User: The target is a tetratricopeptide repeat protein from Synechococcales, possibly a single domain of it, and the binder is a nanobody.

Target: MSRDDCLREVTLDRLEEQIAVCDKVVAAYPDDPGPRNERYLLHSLAGNDEQACEDLREALRLAERLPEDELDAQLRSDLEVRRELCAEGPLTSPPTPPAPSP

Starting nanobody: QVQLQESGGGLVQTGGSLRLSCKASGRNIRLVEAAWSRQAPGKQREFVASILVITGTTYYSGSVKGRFTVSRDNAKETVYLQMNDLKPEDSAVYYCAAYILVRDDDGSRIKQYWGRGTQVTVSS

Folding the sequences together gives this model.
């Protein structure tokens, strides 16, 4: 099980199969924020917003615990982009312009 | 060869507008997600805007919300950042990063690509 397997074989109409592969990668590398950051993307594409944000929040938590020289610069930048996306709960599009009231 | 190229930077007066482009090129590719970030001298790189290109879902940082719009042209595999009502504090190098689905004989994979950056300078 390679650390890079989460995004290696992605078919947009079979995302659940690739998510299952990435589940194994996350389990094999539980302290690595990388696989969780990648599973976030798979879940987002599949419409699994709650699971996506769970992965993103955990990836952020794991990254905070790593020394700066152990955190890949690309991953650090990616997490900075994504940090605000789940701040208000499950992943949803922020309104621009404002969303209609419920 | 898959490449991600930025264009559209330049010098503009306060209150002006610019449109940045981020184009993915290559065979059998599809943009999945793209994000714009920026970095001014002496500051940390910061998030500007992103789009989940497949669904059209967009996100904006608070500092640019209402002034900047990210959009897509799927036929050209291009994402745009329309920047309106520009302020001197928007001056920075703007970077595009994208996850791109690449289909070849070995299968379909998503990989991350970065542009070289494009300078935006907003004068008083």
């Amino acid at each position: 099980m390679s650390r890079d397997d989460c995004l290696r074989e992605v078919t947009l109409d079979r995302l659940e199969e690739q998510i299952a592969v990435c589940d194994k990668v996350v389990a094999a590398y539980p302290d690595d924020p990388g696989p969780r950051n990648e599973r976030y993307l798979l879940h987002s594409l599949a419409g699994n917003d709650e699971q996506a944000c769970e992965d993103l929040r955990e990836a952020l938590r794991l990254a905070e615990r790593l020394p700066e020289d152990e955190l890949d610069a690309q991953l650090r930048s990616d997490l900075e982009v994504r940090r605000e996306l789940c701040a208000e709960g499950p992943l949803t599009s922020p309104p621009t312009p404002p969303a209609p009231s419920p | 060869q898959v490449q991600l190229q930025e264009s559209g930077g330049g010098l503009v007066q306060t209150g002006g507008s610019l449109r940045l482009s981020c184009k993915a090129s290559g065979r059998n590719i599809r943009l999945v997600e793209a994000a714009w970030s920026r970095q001014a001298p002496g500051k940390q790189r910061e998030f500007v805007a992103s789009i989940l290109v497949i669904t059209g879902t967009t996100y904006y940082s608070g500092s640019v919300k209402g002034r900047f719009t990210v959009s897509r042209d799927n036929a050209k595999e291009t994402v745009y950042l329309q920047m309106n009502d520009l302020k001197p504090e928007d001056s920075a190098v703007y970077y595009c990063a994208a996850y791109i689905l690449v289909r070849d004989d070995d299968g379909s994979r998503i990989k991350q690509y970065w542009g070289r950056g494009t300078q935006v300078t907003v004068s008083s």

What is the site like?

Expert: It combines helices bearing Leu41, Leu45, Asp78 and Arg82 with loops, including Leu7 through Leu12. Every structure and outcome here reflects a computer prediction rather than a laboratory measurement. Numbering is sequential along each chain, not an antibody scheme.

User: Nanobody Ile110, in CDR3, touches target Leu7 and Val10, with a backbone hydrogen bond to Leu7. Does glutamine in place of Ile110 tighten the grip?

Expert: Seemingly not; the predicted grip loosens greatly. The mutant cannot be placed reliably, so it is only a guess that a polar amide suits these greasy neighbours poorly.

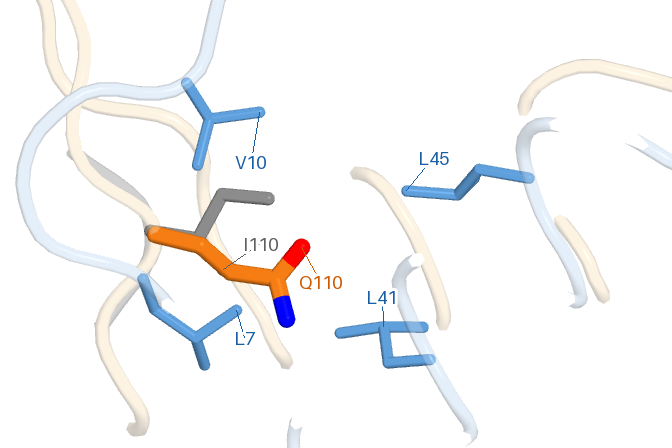
Glutamine (new, orange) in place of Ile110 (old, gray), overlaid on the parent's pose, with target Leu7, Val10, Leu41 and Leu45 (blue). Here and below, any dashes link polar atoms that lie close in one sampled model; the discussion ignores those that don't recur across predictions.

User: Gln112, in CDR3, touches target Gln74 and hydrogen-bonds to Asp78. Is the effect of histidine in its place positive, negative or null?

Expert: Positive for predicted affinity, so this mutant becomes the parent sequence, on which later changes build. Histidine keeps both contacts, which leaves the gain unexplained.

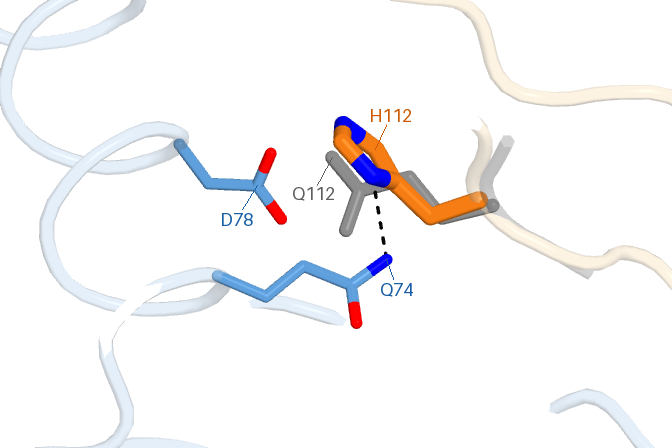
Histidine in place of Gln112, with target Gln74 and Asp78.

User: Ser108, in CDR3, pairs backbones with target Val10, while His112 meets target Gln74 and Asp78. Is binding predicted to strengthen with threonine in place of Ser108 and glutamine in place of His112?

Expert: No, it appears weaker. Threonine pairs backbones with target Glu9 and Val10, and glutamine keeps histidine's partners. Undoing the previous gain may be enough to explain the decline.

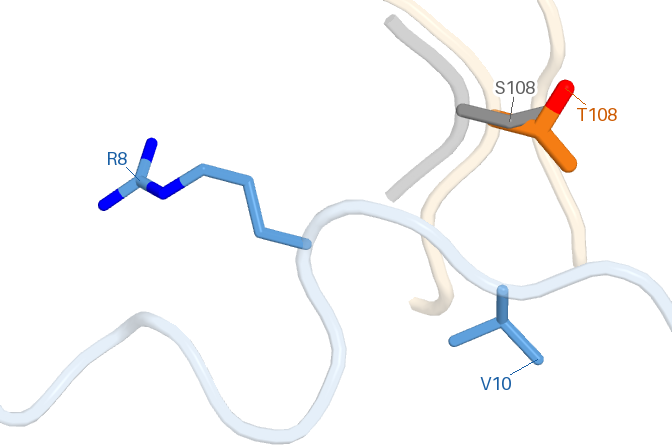
Threonine in place of Ser108, with target Arg8 and Val10.

User: Arg109, in CDR3, lies against the target's similarly charged Arg8. Should we expect improvement from methionine in its place?

Expert: No, expect no meaningful difference, so arginine stays. Methionine still touches Arg8, suggesting that the charge repulsion costs little overall.

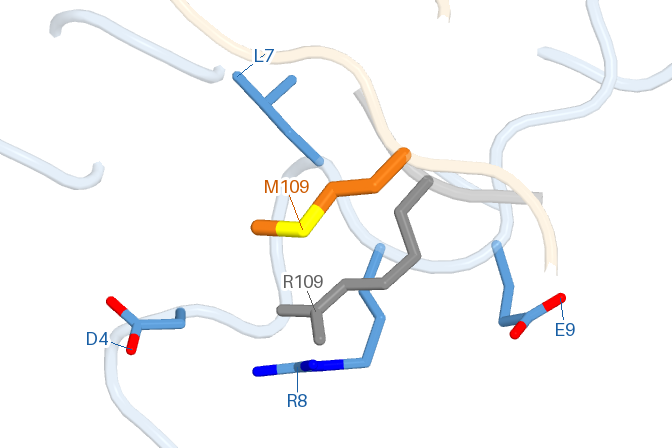
Methionine in place of Arg109, with target Asp4, Leu7, Arg8 and Glu9.

User: Ile54, in CDR2, rests on target Leu45. True or false: tryptophan in place of Ile54 would favor binding.

Expert: True, by a large predicted margin, and Trp54 joins the parent sequence. It spans target Val10, Thr11, Leu12 and Leu45, its broad ring probably burying greasy surface between loop and helix. The nanobody also shifts, adding hydrogen bonds from its Tyr99 to target Asn37 and its Ser108 to target Glu9.

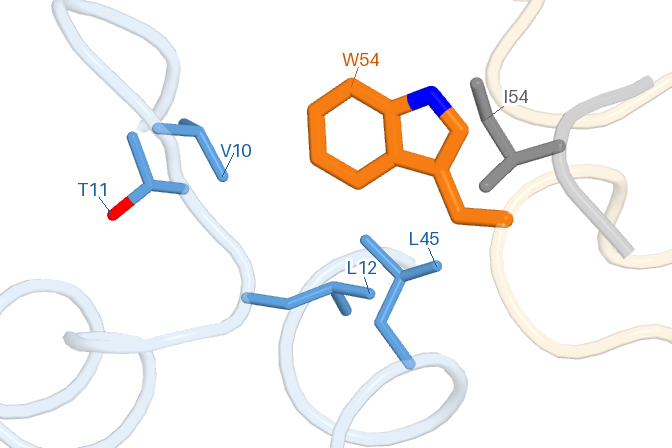
Tryptophan in place of Ile54, with target Val10, Thr11, Leu12 and Leu45.

User: Trp54 covers that patch, while neighbouring Thr55 grazes target Leu12 and Leu45. Would leucine in place of Trp54, with serine in place of Thr55, destabilise the complex?

Expert: Yes, severe destabilisation is predicted. The pose moves, leucine reaches only target Leu12, and serine has no lasting contact. Losing the ring is a plausible cause, though this pair does not isolate it.

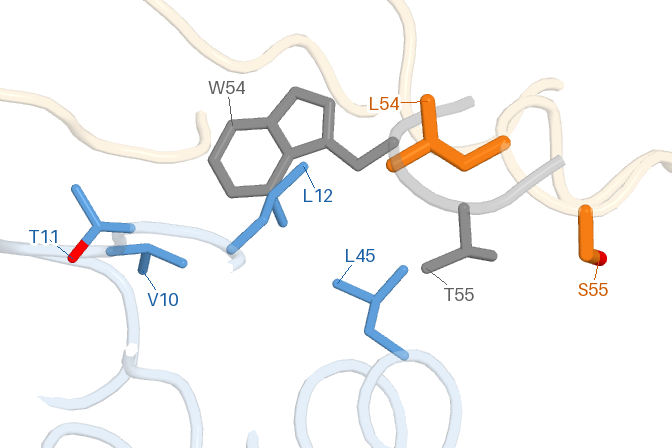
Leucine in place of Trp54 and serine in place of Thr55, with target Val10, Thr11, Leu12 and Leu45.

User: In CDR3, Leu101 brushes target Val10, and Arg109 meets target Arg8. Do phenylalanine in place of Leu101 and threonine in place of Arg109 give a tighter hold?

Expert: Seemingly not; the modelled hold is far looser. Phenylalanine contacts target Val10 and Leu12, while threonine only skims the loop. In the shifted pose, nanobody Trp54 loses target Val10 and Thr11, so the rings may compete, but either change could be responsible.

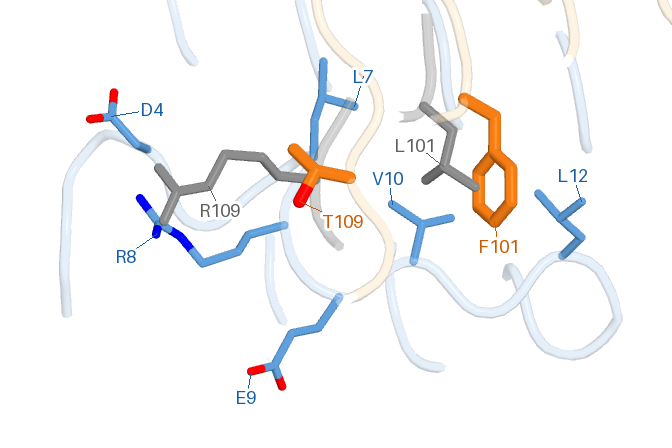
Phenylalanine in place of Leu101 and threonine in place of Arg109, with target Arg8, Val10 and Leu12.

User: Is aspartate in place of Arg109, beside target Arg8, positive, negative or null for affinity?

Expert: Negative, the prediction says. Aspartate touches Arg8 and hydrogen-bonds to the target's Glu9 backbone, but nanobody Trp54 again loses target Val10 and Thr11. Losses elsewhere may outweigh the better charge match.

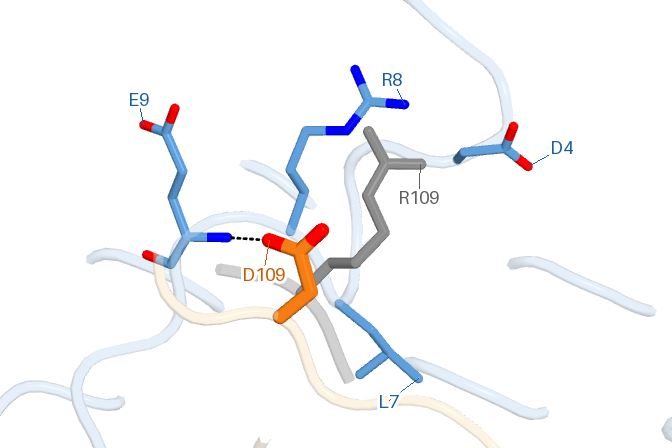
Aspartate in place of Arg109, with target Asp4, Leu7, Arg8 and Glu9.

User: Asp105, in CDR3, has no stable partner, while Arg109 adjoins target Arg8. Is stronger binding predicted with glycine in place of Asp105 and tyrosine in place of Arg109?

Expert: No, predicted binding is much weaker. Tyrosine scarcely reaches target Leu7 and Arg8, and the nanobody moves, losing hydrogen bonds to target Asn37 and Glu9. Glycine might loosen CDR3, or tyrosine might fit badly.

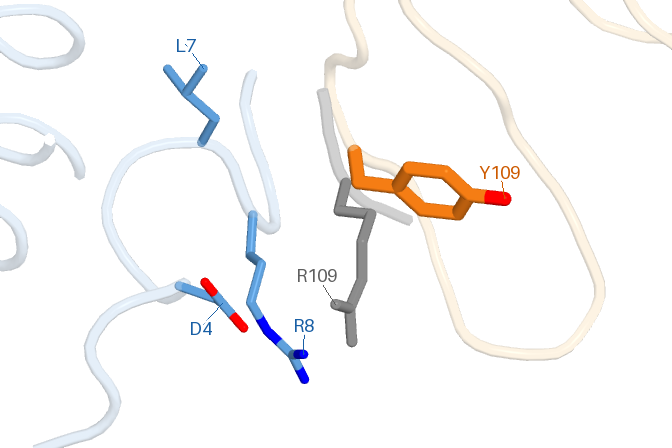
Tyrosine in place of Arg109, with target Asp4, Leu7 and Arg8.

User: Tyr59, in CDR2, touches target Leu85 and Leu91, and His112 rests against target Asp78. Should isoleucine in place of Tyr59 and lysine in place of His112 improve things?

Expert: No, expect a steep decline. Lysine forms a salt bridge with Asp78, while isoleucine keeps only Leu85. The charge pair apparently cannot compensate for replacing both rings.

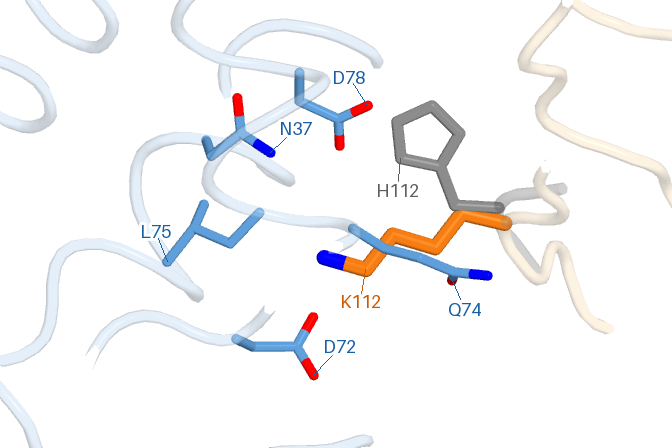
Lysine in place of His112, with target Asn37, Gln74 and Asp78.

User: Trp54 spans target Val10, Thr11, Leu12 and Leu45. True or false: leucine in its place, alone, would favor binding.

Expert: False; it is predicted to disfavor binding strongly. The pose shifts and, of those partners, only Leu12 remains. Leucine is greasy too, so size and shape probably matter here.

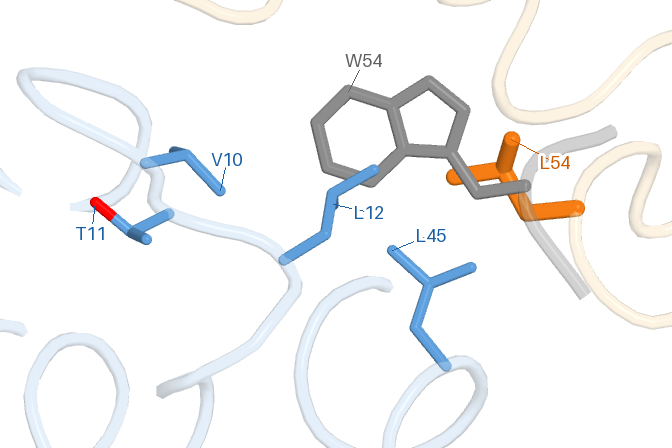
Leucine in place of Trp54, with target Val10, Thr11, Leu12 and Leu45.

User: Tyr99, in CDR3, touches target Leu41 and hydrogen-bonds to Asn37. Would you expect aspartate in place of Tyr99 to destabilise the complex?

Expert: Yes, the computed complex is much less stable. In an altered pose, aspartate still meets Leu41 and forms a salt bridge with target Arg82. A small charged group probably replaces a ring poorly beside leucine.

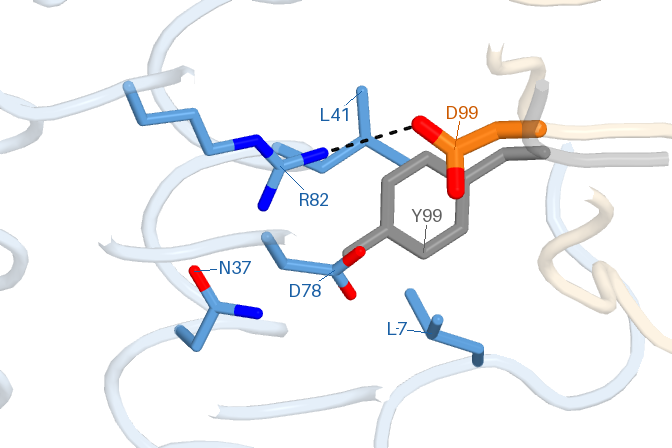
Aspartate in place of Tyr99, with target Asn37, Leu41, Asp78 and Arg82.

User: Tyr99 meets target Asn37 and Leu41, and Ser108 hydrogen-bonds to target Glu9. Does the mutant with phenylalanine in place of Tyr99 and aspartate in place of Ser108 hold on more tightly?

Expert: Seemingly yes; predicted binding improves, and both changes enter the parent sequence. Phenylalanine gives up the Asn37 bond but touches target Leu7 as well as Leu41. Aspartate retains backbone hydrogen bonds with Glu9 despite their like charges. A better nonpolar fit may help, though neither change can be credited alone.

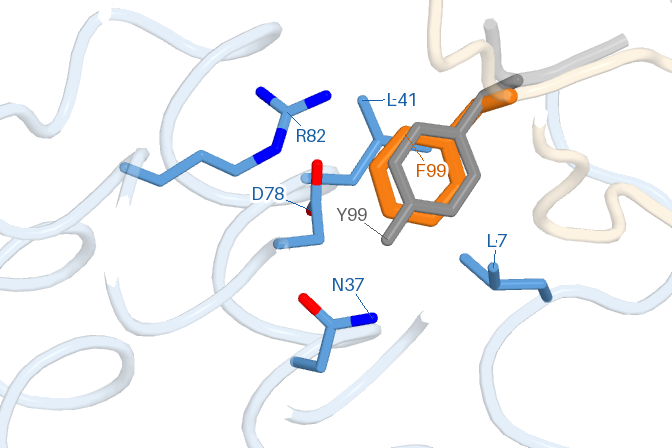
Phenylalanine in place of Tyr99, with target Leu7, Asn37 and Leu41.

User: His112 now hydrogen-bonds to target Asn37 and Asp78. Is glutamine in its place positive, negative or null?

Expert: Strongly negative for predicted affinity. Glutamine touches Asp78 and makes a backbone hydrogen bond with target Gln74, but loses both of histidine's bonds. The rigid ring may position its polar atoms better.

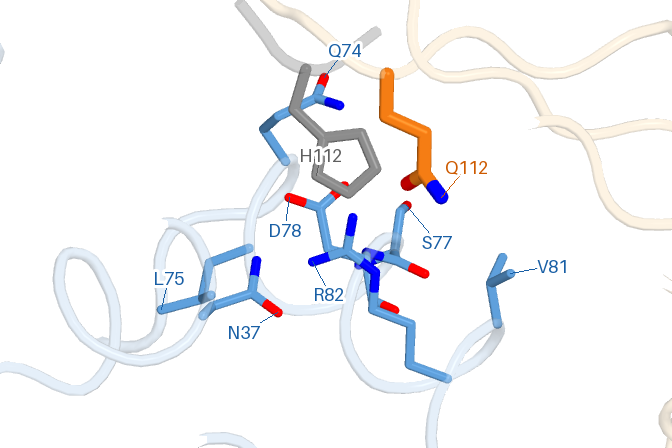
Glutamine in place of His112, with target Asn37, Gln74 and Asp78.

User: Ala97, in CDR3, lightly brushes target Asp78 and Arg82. Is tryptophan in place of Ala97 predicted to strengthen binding?

Expert: No, it appears far weaker. Tryptophan lies against Arg82, but nanobody His112 loses its bond to target Asn37, and framework Ser37 loses target Val81. The bulk may disturb neighbouring contacts.

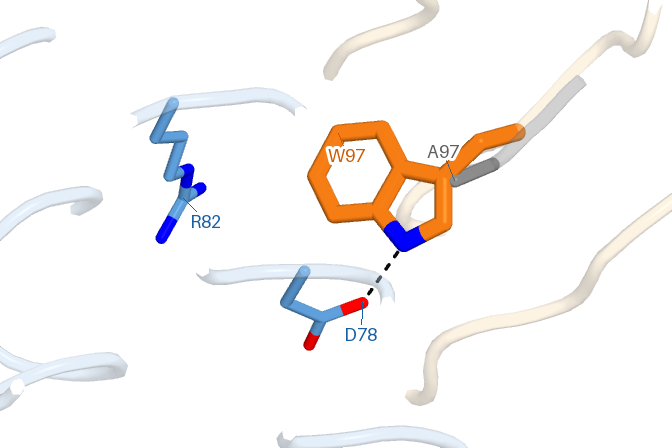
Tryptophan in place of Ala97, with target Asp78 and Arg82.

User: Ile110 now touches target Leu7, Val10 and Leu41, still pairing backbones with Leu7. Should we expect improvement from phenylalanine in its place?

Expert: No, expect a large decline. The ring keeps Leu7 and Val10, but the pose moves, and both the Leu41 contact and the backbone bond disappear. This spot seems to need isoleucine's shape as well as its greasiness.

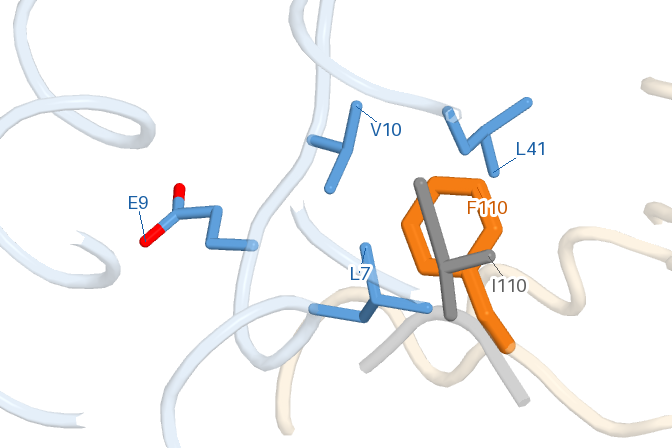
Phenylalanine in place of Ile110, with target Leu7, Glu9, Val10 and Leu41.

User: Asp108 bonds through its backbone to target Glu9, and Arg109 now forms a salt bridge with target Asp4. True or false: serine in place of Asp108 plus lysine in place of Arg109 would favor binding.

Expert: False; predicted binding falls sharply. Serine keeps the backbone bonds and lysine the salt bridge, so local contacts explain little. Farther away, nanobody Phe47 loses a hydrogen bond to target Glu84.

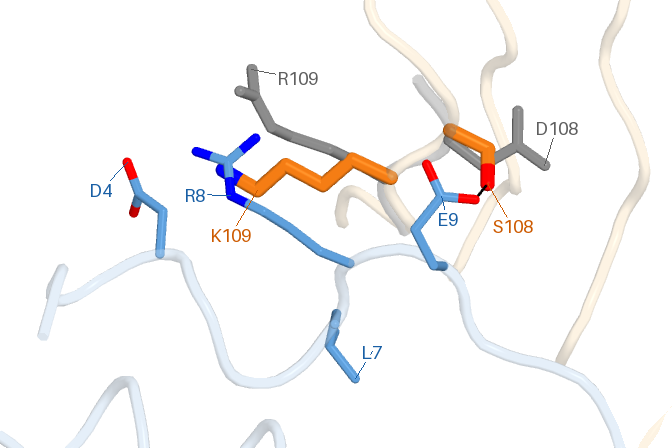
Serine in place of Asp108 and lysine in place of Arg109, with target Asp4, Arg8 and Glu9.

User: Tyr59 now lies against target Leu85, Thr92 and Ser93. Would leucine in its place destabilise the complex?

Expert: No, predicted stability is about the same, and tyrosine stays. Leucine meets target Leu91 instead, perhaps an even trade.

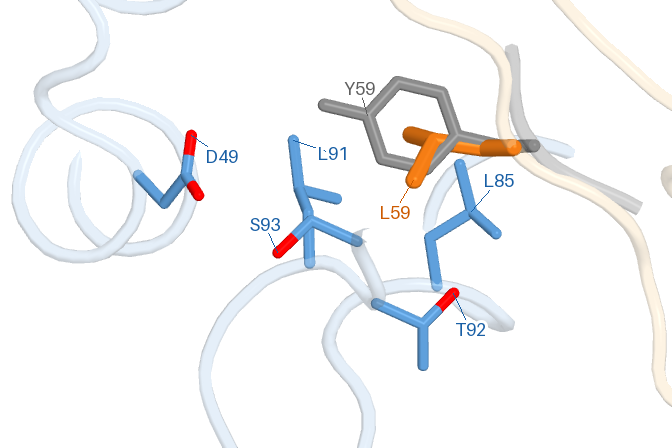
Leucine in place of Tyr59, with target Leu85, Leu91, Thr92 and Ser93.

User: In this parent sequence, Trp54 touches target Val10, Leu12 and Leu45. Does leucine in its place tighten the grip?

Expert: Seemingly not; the predicted grip loosens greatly. Leucine retains Leu12 and Leu45 but misses Val10, and as the pose shifts, nanobody Asp108 loses some contact with target Glu9. The larger ring probably helps hold the nanobody against the loop.

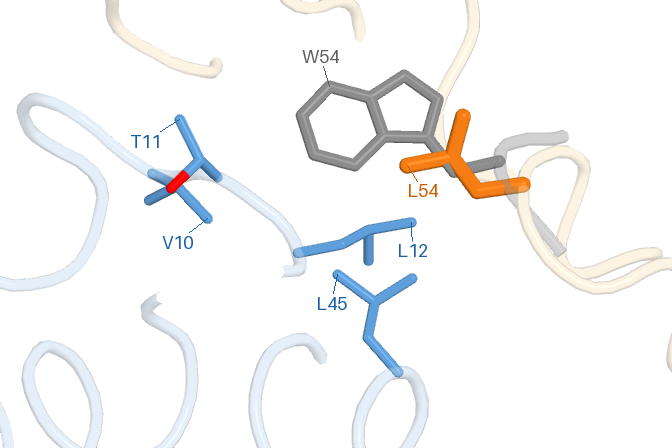
Leucine in place of Trp54, with target Val10, Thr11, Leu12 and Leu45.

User: Which design comes out best overall?

Expert: The one carrying Trp54, Phe99, Asp108 and His112. It is predicted to bind far better than the start, with a confidently modelled interface.

Final nanobody: QVQLQESGGGLVQTGGSLRLSCKASGRNIRLVEAAWSRQAPGKQREFVASILVWTGTTYYSGSVKGRFTVSRDNAKETVYLQMNDLKPEDSAVYYCAAFILVRDDDGDRIKHYWGRGTQVTVSS

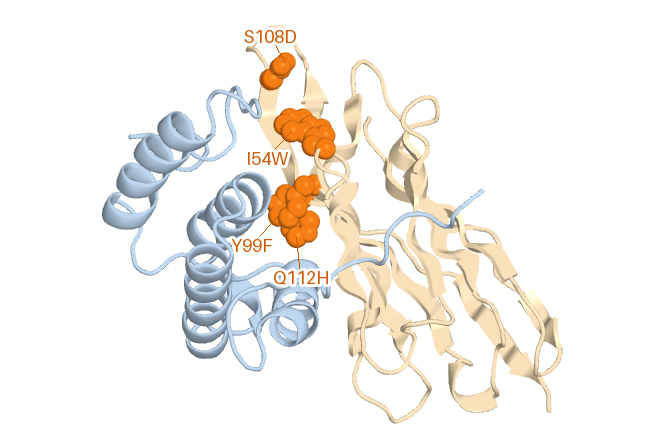
The whole final complex, target pale blue and nanobody pale orange, with side chains that differ from the start as orange spheres.

User: What does this target want from a binder?

Expert: The predictions favor well-fitted nonpolar side chains over target Leu7, Val10, Leu12, Leu41 and Leu45: a broad tryptophan at nanobody position 54, a branched isoleucine at 110 and an aromatic ring at 99, best as phenylalanine together with Asp108. They also favor histidine at 112, facing target Asn37 and Asp78, and the best design pairs its CDR3 backbone with target Leu7 and Glu9.

There is some latitude at 59, which accepts leucine, and at 109, where methionine is neutral in an earlier parent sequence. The predictions argue against smaller side chains at 54, tryptophan at 97, aspartate at 99 or 109, glutamine or phenylalanine at 110, and giving up a well-placed ring for a salt bridge.